# Side-chain substitutions in a minibinder against ribosomal protein bS20

Target, small ribosomal subunit protein bS20 from Similichlamydia: MQREEGKKVKKQTSAEKRIVQAEKKRQCNRAAKSRIHTSVRALLSFIQKNEESLASEGLSRVFSLLDKGLKTGLLKKNRVSRVKSKLSKKTHSLKACGV

Starting binder, 88 residues: SEEEYFEFLIDIMAEDIAERIKNKSKKEIKEILRDIIEEDGIGFSEKQIEEIVETLAEILANDPKRPDKKKLKKILREVLEEEKAKAA

This is the structural model for those sequences.
């Protein structure tokens, strides 16, 4: 009797291990994503306040965290590129005003 | 501000969703949506995320042409803001 759905109900030796390992990876990824979200929030706040120096530093920190997430497989390349592009544009808007 | 961050996330999520849901079934769309919304950490509870995912999946699956980014942002914003209002 062959049922793909029923395989998950057995003692789940291999499948159970993969589920547990995936859950631990997800927990670690959540911490890394929280750092990225915090850094993005900070950057957007500096941009809103027209704090060019802090925004430039914030942009560098966000890029570093995004690159790290890309290396570990936490983030997709296209998503990283989108986030970088949008944040860079917002930060450059400040520099267009600065002298 | 939290509002600017929310709009930024919507913009990112809309692009991710539009790219990932091409040629996907409703069931697959729900899994993709859950991954994106849960992983982006926009402050919703598990119950709220499930409601958002269900609503979005139904809207997207019923669209014979998958929506482009602009339409998807509009849909996302409406659904997410509605869920935020419930939580308040």

The site lay on the target's helices, where nonpolar V40, L44, V83 and L87 were flanked by H37 and the basic K33, R41, R79, R82 and K86. The binder met it mainly with helix 1 and part of helix 2. All structures and outcomes here came from prediction, not measurement, and real binding may differ. Each candidate was built from and compared with the reference, the best design up to that point.

## F8->H and E19->L

With F8->H and E19->L, the modelled interaction got much weaker. Binder F8 had rested against target V40, L44, V83, K86 and L87, and binder E19 had formed a salt bridge with target R82. The candidate could not be placed reliably. Polar histidine may have suited the nonpolar patch poorly, and leucine could not pair with arginine.

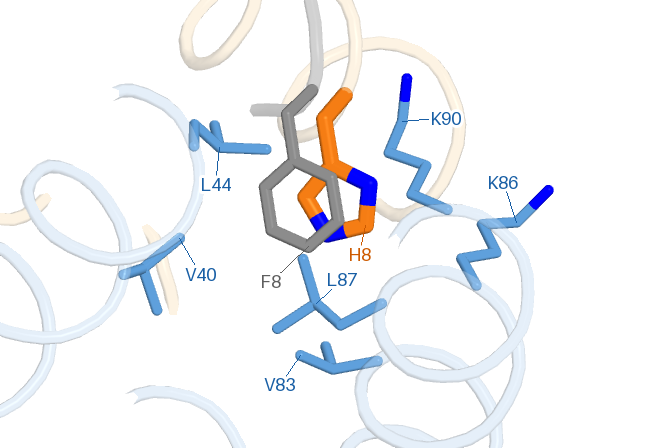
F8->H beside target V40, L44, V83, K86, L87 and K90, with the old side chain gray, the new one orange and target residues blue. These views use one predicted model apiece and draw its polar contacts as dashes; the discussion ignores those that don't recur across predictions.

## F8->W and E38->Q

The calculation disfavored F8->W with E38->Q. Tryptophan reached most of the same patch but missed target K86, and binder I12 lost its packing against target R82. Binder E38 had only grazed target R26, and glutamine found no lasting partner. The larger ring may have fitted less neatly.

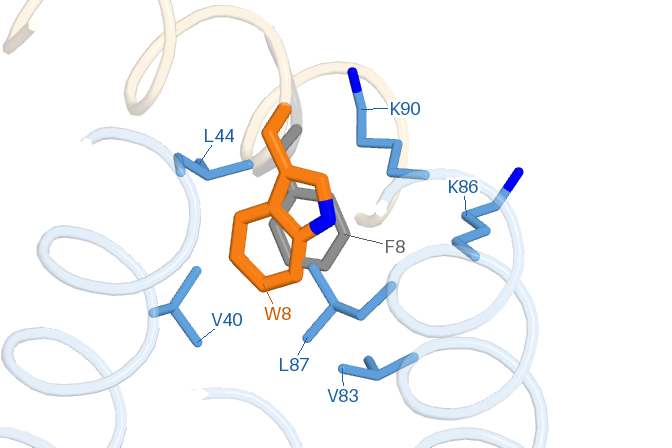
F8->W with target V40, L44, V83, K86, L87 and K90.

## I12->V, E39->D, D40->F and G43->D

Together, I12->V, E39->D, D40->F and G43->D strengthened the modelled interaction, and this candidate became the reference. In binder helix 2, D39 kept the salt bridge to target K33 and took over D40's former bonds, a salt bridge to target R79 and a backbone hydrogen bond to target H37. The new F40 lay against target R79 and V83, both of which the smaller V12 no longer touched. In the following loop, D43 paired with target R41, where glycine had held no contact.

The group seemed to add nonpolar cover while preserving charge pairing, though no single substitution could be credited.

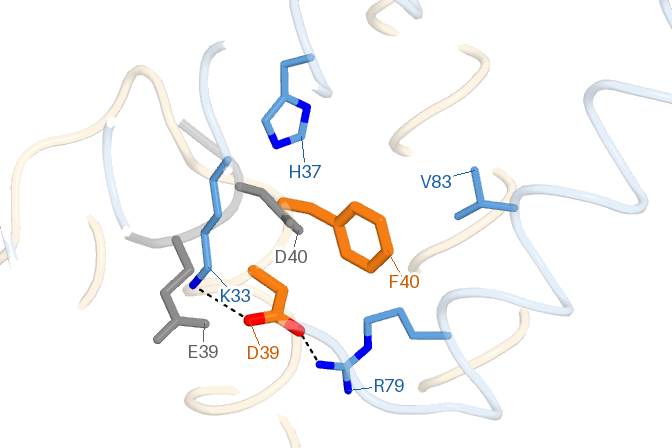
E39->D and D40->F with target K33, H37, R79 and V83.

## F8->V and V12->W

The candidate carrying F8->V and V12->W was far inferior by the score and had no dependable binding mode. Valine probably underfilled the patch that binder F8 had covered, while tryptophan may have crowded target R82 and K86, the neighbors of binder V12.

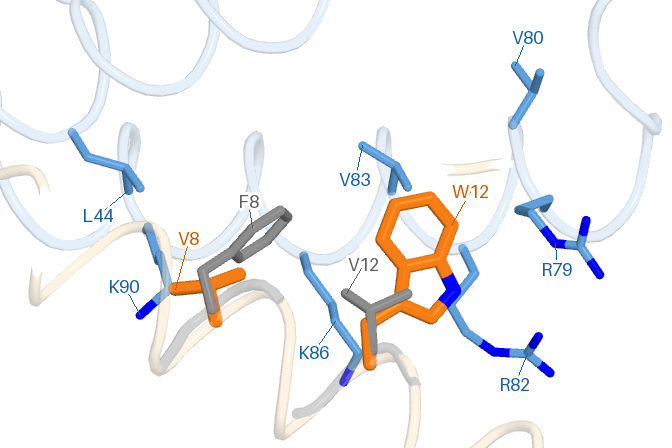
F8->V and V12->W, laid onto the reference pose, with target L44, R79, V80, R82, V83, K86 and K90.

## E2->R and R20->D

E2->R and R20->D left the modelled interaction essentially unchanged, so the reference stayed. In binder helix 1, position 2 lost its salt bridge to target R41. Position 20 no longer held a positive charge near target R79, but the aspartate only brushed that residue. Binder E19 also lost its pairing with target R82. Relieved repulsion may have offset the lost attractions.

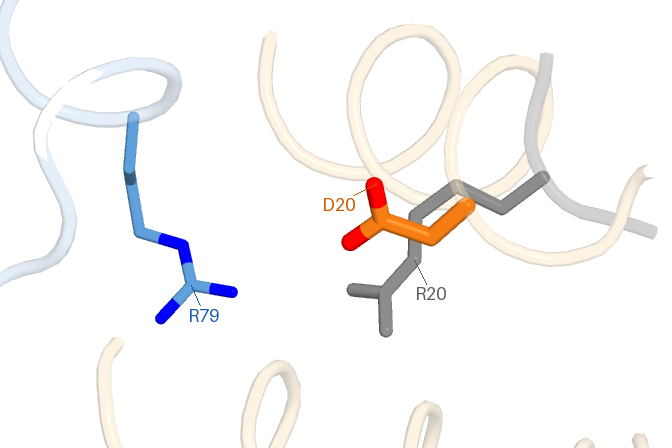
R20->D with target R79.

## D11->P and D39->S

Introducing D11->P and D39->S weakened the modelled interaction. Proline still touched target K86 but lacked the aspartate's salt bridge, and it could have strained binder helix 1. Serine kept the backbone bond to target H37 but offered only packing and a hydrogen bond in place of salt bridges to target K33 and R79. Either lost charge could have mattered on this basic surface.

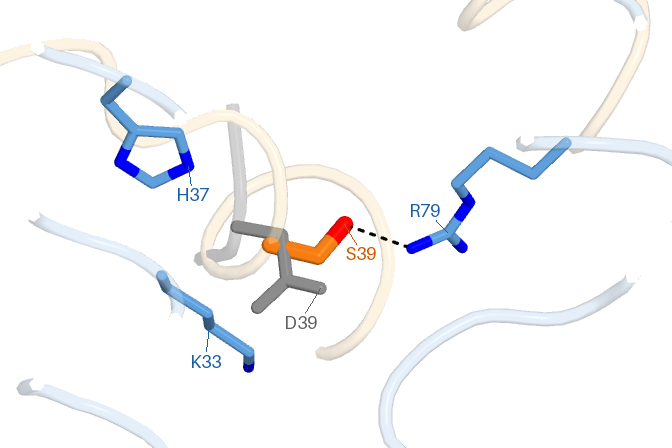
D39->S with target K33, H37 and R79, the old binder laid onto the new pose.

## E4->T, F8->E, D35->E and D39->A

The combination of E4->T, F8->E, D35->E and D39->A was strongly disfavored by the calculation, which found no convincing placement. Binder E4 had touched target Q48, and binder D35 had paired with target R79. The more drastic changes were the likelier causes: glutamate put a charge where F8 had met nonpolar side chains, and alanine removed the acid that bridged target K33 and R79.

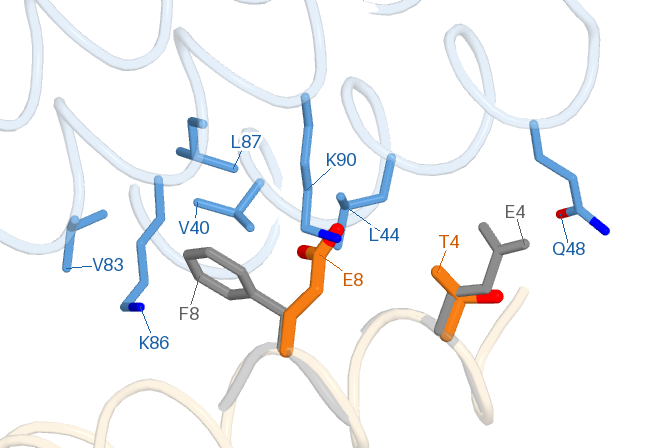
F8->E and E4->T, laid onto the reference pose, with target V40, L44, Q48, V83, K86, L87 and K90.

## E2->K and D16->R

E2->K with D16->R made the modelled interaction far weaker and left the binder's position uncertain. Both reversed charges in helix 1, where E2 had paired with target R41 and D16 with target R79 and R82. Since an earlier candidate had tolerated arginine at position 2, repulsion at position 16 was the more plausible explanation.

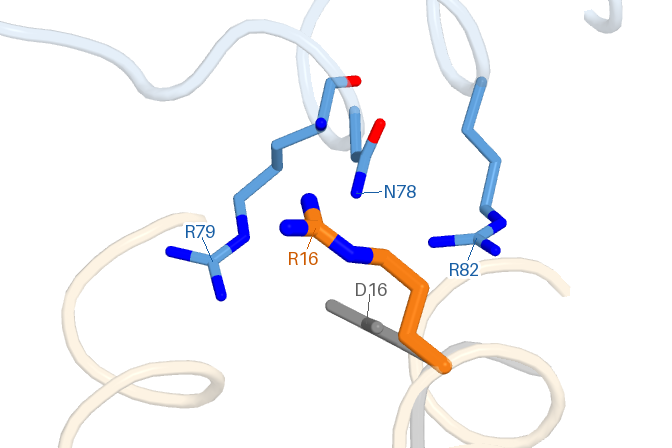
D16->R, laid onto the reference pose, with target N78, R79 and R82.

## F8->M and E38->K

F8->M and E38->K gave a candidate that was inferior by the score. Methionine retained target V40, L87 and K90 but lost L44, V83 and K86, suggesting that a flexible chain covered the patch less well than a flat ring. Binder K38 made a backbone hydrogen bond to target K33, which E38 had only skimmed, while binder D39 lost its backbone bond to target H37.

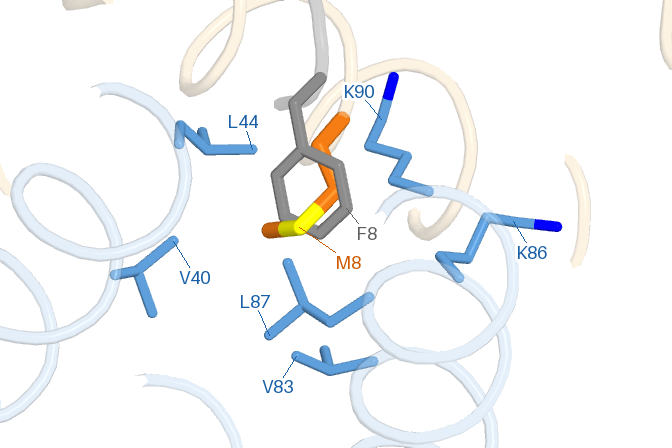
F8->M with target V40, L44, V83, K86, L87 and K90.

## E4->L and F40->W

The calculation was indifferent to E4->L with F40->W, and neither was kept. Leucine touched target Q48 just as glutamate had. Tryptophan held the phenylalanine's contacts with target R79 and V83 and added H37, while binder V12 lost target R82. Binder position 40 apparently had room for a larger ring but no clear use for it.

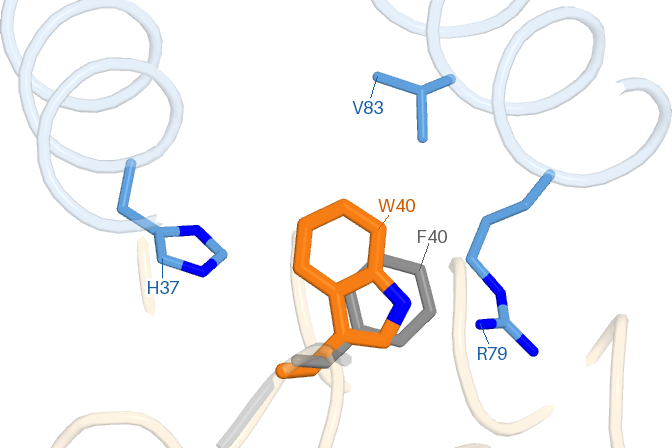
F40->W with target H37, R79 and V83.

## E4->K, Y5->L, I42->Q and K69->R

After E4->K, Y5->L, I42->Q and K69->R, the modelled interaction was about as strong as before, and the reference stood. Binder L5 kept target V40 and R41 but gave up the tyrosine's contacts with H37 and L44, including the hydrogen bond. Binder K4 still touched target Q48, and binder Q42 stayed on target K33 and H37 but left S34. In helix 4, R69 avoided the lysine's close approach to target K86. That relief may have compensated, but the contacts did not clearly explain the tie.

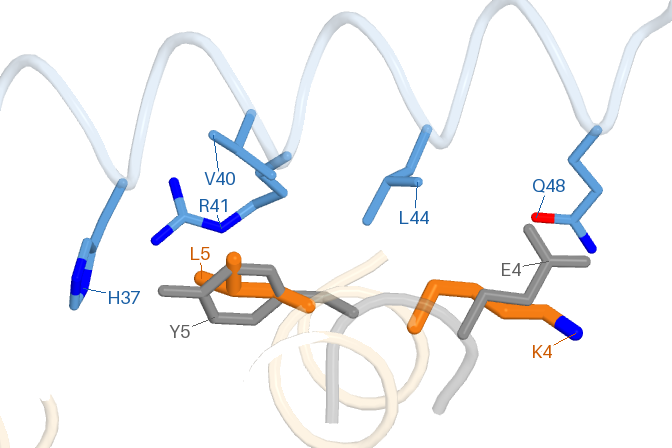
Y5->L and E4->K with target H37, V40, R41, L44 and Q48.

## F8->I and E19->Q

Under F8->I and E19->Q, the modelled interaction weakened. Of the phenylalanine's partners, isoleucine reached only target L44 and K90, probably being too short to span the patch. Glutamine reduced the salt bridge with target R82 to a hydrogen bond, and binder E15 lost its pairing with target K86.

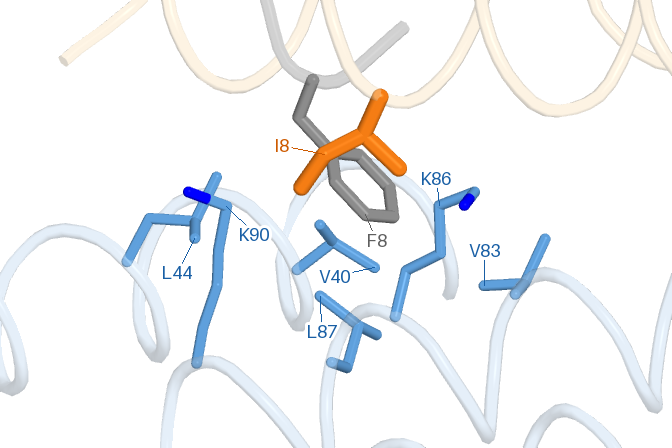
F8->I with target V40, L44, V83, K86, L87 and K90.

## R20->N and E38->D

R20->N with E38->D was far superior by the score and became the reference. Asparagine made no stable contact but removed the positive charge near target R79. In helix 2, aspartate formed a salt bridge with target K33, which the longer glutamate had scarcely reached. Binder F44 also gained a backbone hydrogen bond to target R30.

Better charge matching was a plausible cause. Removing R20 had brought no net gain alongside E2->R, however, so the share of each substitution remained open.

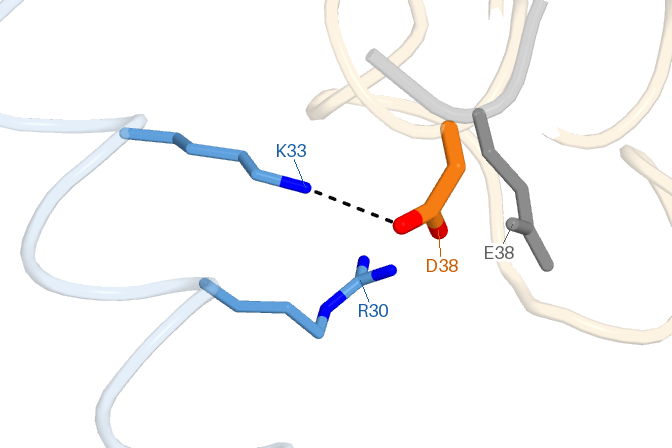
E38->D with target R30 and K33.

## E15->K and I42->H

The pair E15->K and I42->H was disfavored by the calculation. Binder E15 had formed salt bridges with target R82 and K86, whereas lysine set a like charge beside R82, a probable penalty. In the binder loop, histidine gained a hydrogen bond to target R41 but lost the isoleucine's packing against target K33 and its backbone bond to target R30.

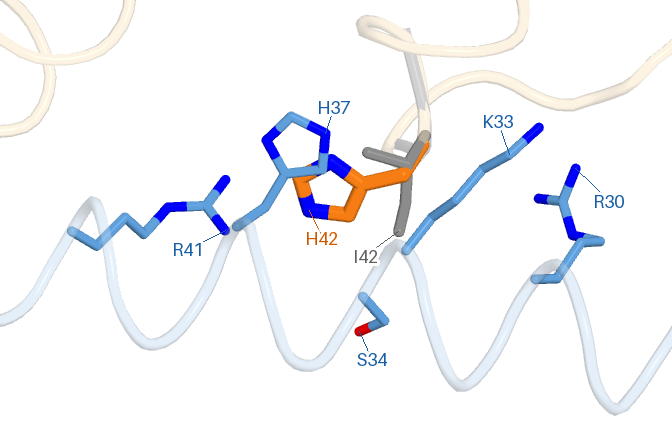
I42->H with target R30, K33, S34, H37 and R41.

## V12->Y, D16->W, I36->Y and D39->Q

With V12->Y, D16->W, I36->Y and D39->Q, the modelled interaction became much weaker. The binder shifted on the target. Y12 left target R82 and K86 for H37 and V40, while Y36, replacing an isoleucine at the fringe of target R79, also bonded to H37. Binder W16 lay against target H37, L66, L75, R79 and V83, and binder Q39 hydrogen-bonded to target T38. The salt bridges from positions 16 and 39 were gone, and the added aromatic packing apparently could not replace them.

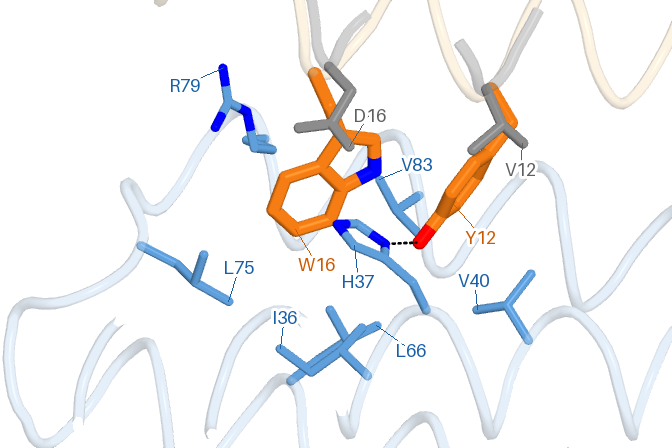
D16->W and V12->Y with target I36, H37, V40, L66, L75, R79 and V83, the old binder laid onto the new pose.

## Y5->M and V12->D

Y5->M and V12->D proved far inferior by the score. Methionine kept target V40 and L44 but lost H37 and R41. Aspartate traded the valine's packing on target R82 and K86 for a salt bridge to R82, and binder E15 lost target K86. Because leucine at position 5 had been tolerated in another combination, an acid beside the nonpolar patch at position 12 was the stronger suspect.

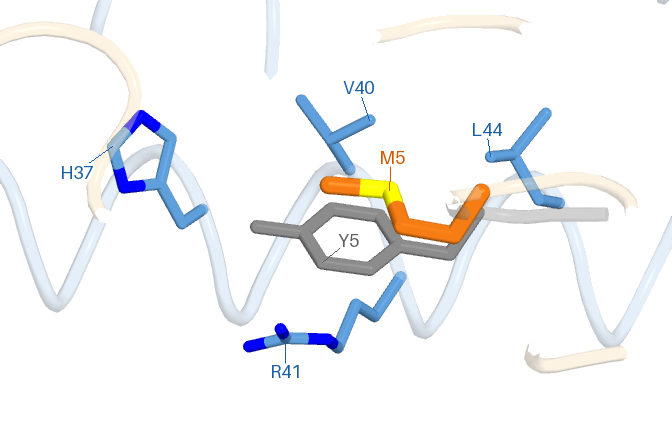
Y5->M with target H37, V40, R41 and L44.

## E4->A and I42->V

The calculation favored E4->A with I42->V, and both were carried into a new reference. Alanine gave up the contact with target Q48 and only grazed target L44. Valine kept the isoleucine's packing against target K33, S34 and H37, without the backbone bond to R30. These contacts did not explain the gain, although alanine's preference for helices might have helped.

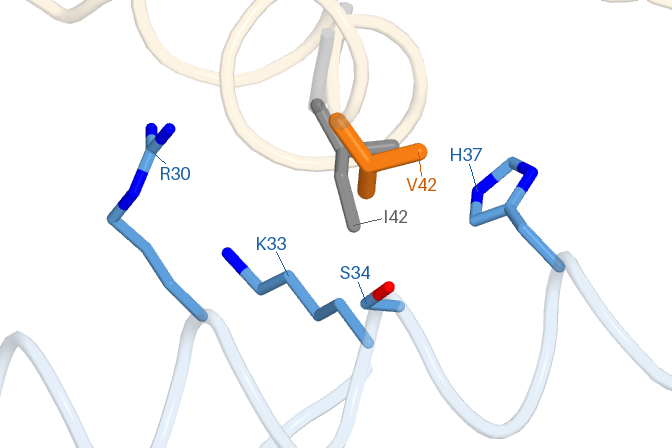
I42->V with target R30, K33, S34 and H37.

## Y5->W and D39->M

Y5->W together with D39->M sharply weakened the modelled interaction. Tryptophan covered the same target residues as tyrosine, H37, V40, R41 and L44, but lacked its hydrogen bond to H37. Methionine touched target K33 and L75 and kept the backbone bond to H37, yet lost the salt bridges to K33 and R79. As in other candidates lacking an acid at binder position 39, the missing charge probably contributed.

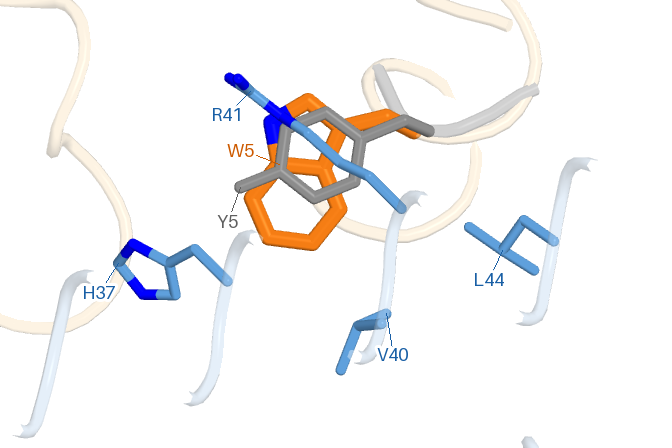
Y5->W with target H37, V40, R41 and L44.

## The best design and what the target wants

The best design carried E4->A, I12->V, R20->N, E38->D, E39->D, D40->F, I42->V and G43->D. It was far superior to the start by the score, and its interface was predicted with confidence.

Final binder: SEEAYFEFLIDVMAEDIAENIKNKSKKEIKEILRDIIDDFGVDFSEKQIEEIVETLAEILANDPKRPDKKKLKKILREVLEEEKAKAA

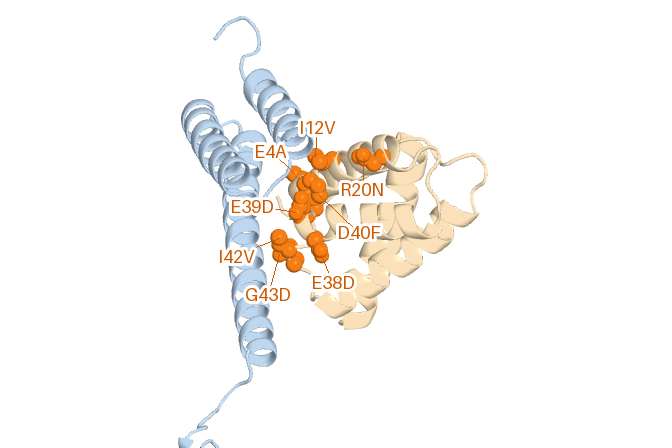
The whole final complex, with the target pale blue, the binder pale orange and side chains that differ from the start as orange spheres.

The predictions favored a compact nonpolar center surrounded by acids, though substitutions always came in groups and preferences at single positions were inferred. At the center, binder F8 covered target V40, L44 and L87, and every candidate that replaced it fared worse. Binder Y5 added packing and a hydrogen bond to target H37. Small nonpolar side chains suited binder positions 12 and 42, and either phenylalanine or tryptophan suited position 40, against target H37, R79 and V83.

Around that center, binder D11, E15, D16 and E19 paired with the basic stretch of target R79, R82 and K86. Binder D35 met target K76 and R79, D39 bridged target K33 and R79, and D43 met target R41. Binder D38 belonged to a large predicted gain, but its salt bridge did not persist in the final model. Positions 2 and 4 were more permissive.

The calculations argued against replacing F8, putting bulk or an acid at position 12, placing positive charges at 15 or 16, and removing the acid at 39.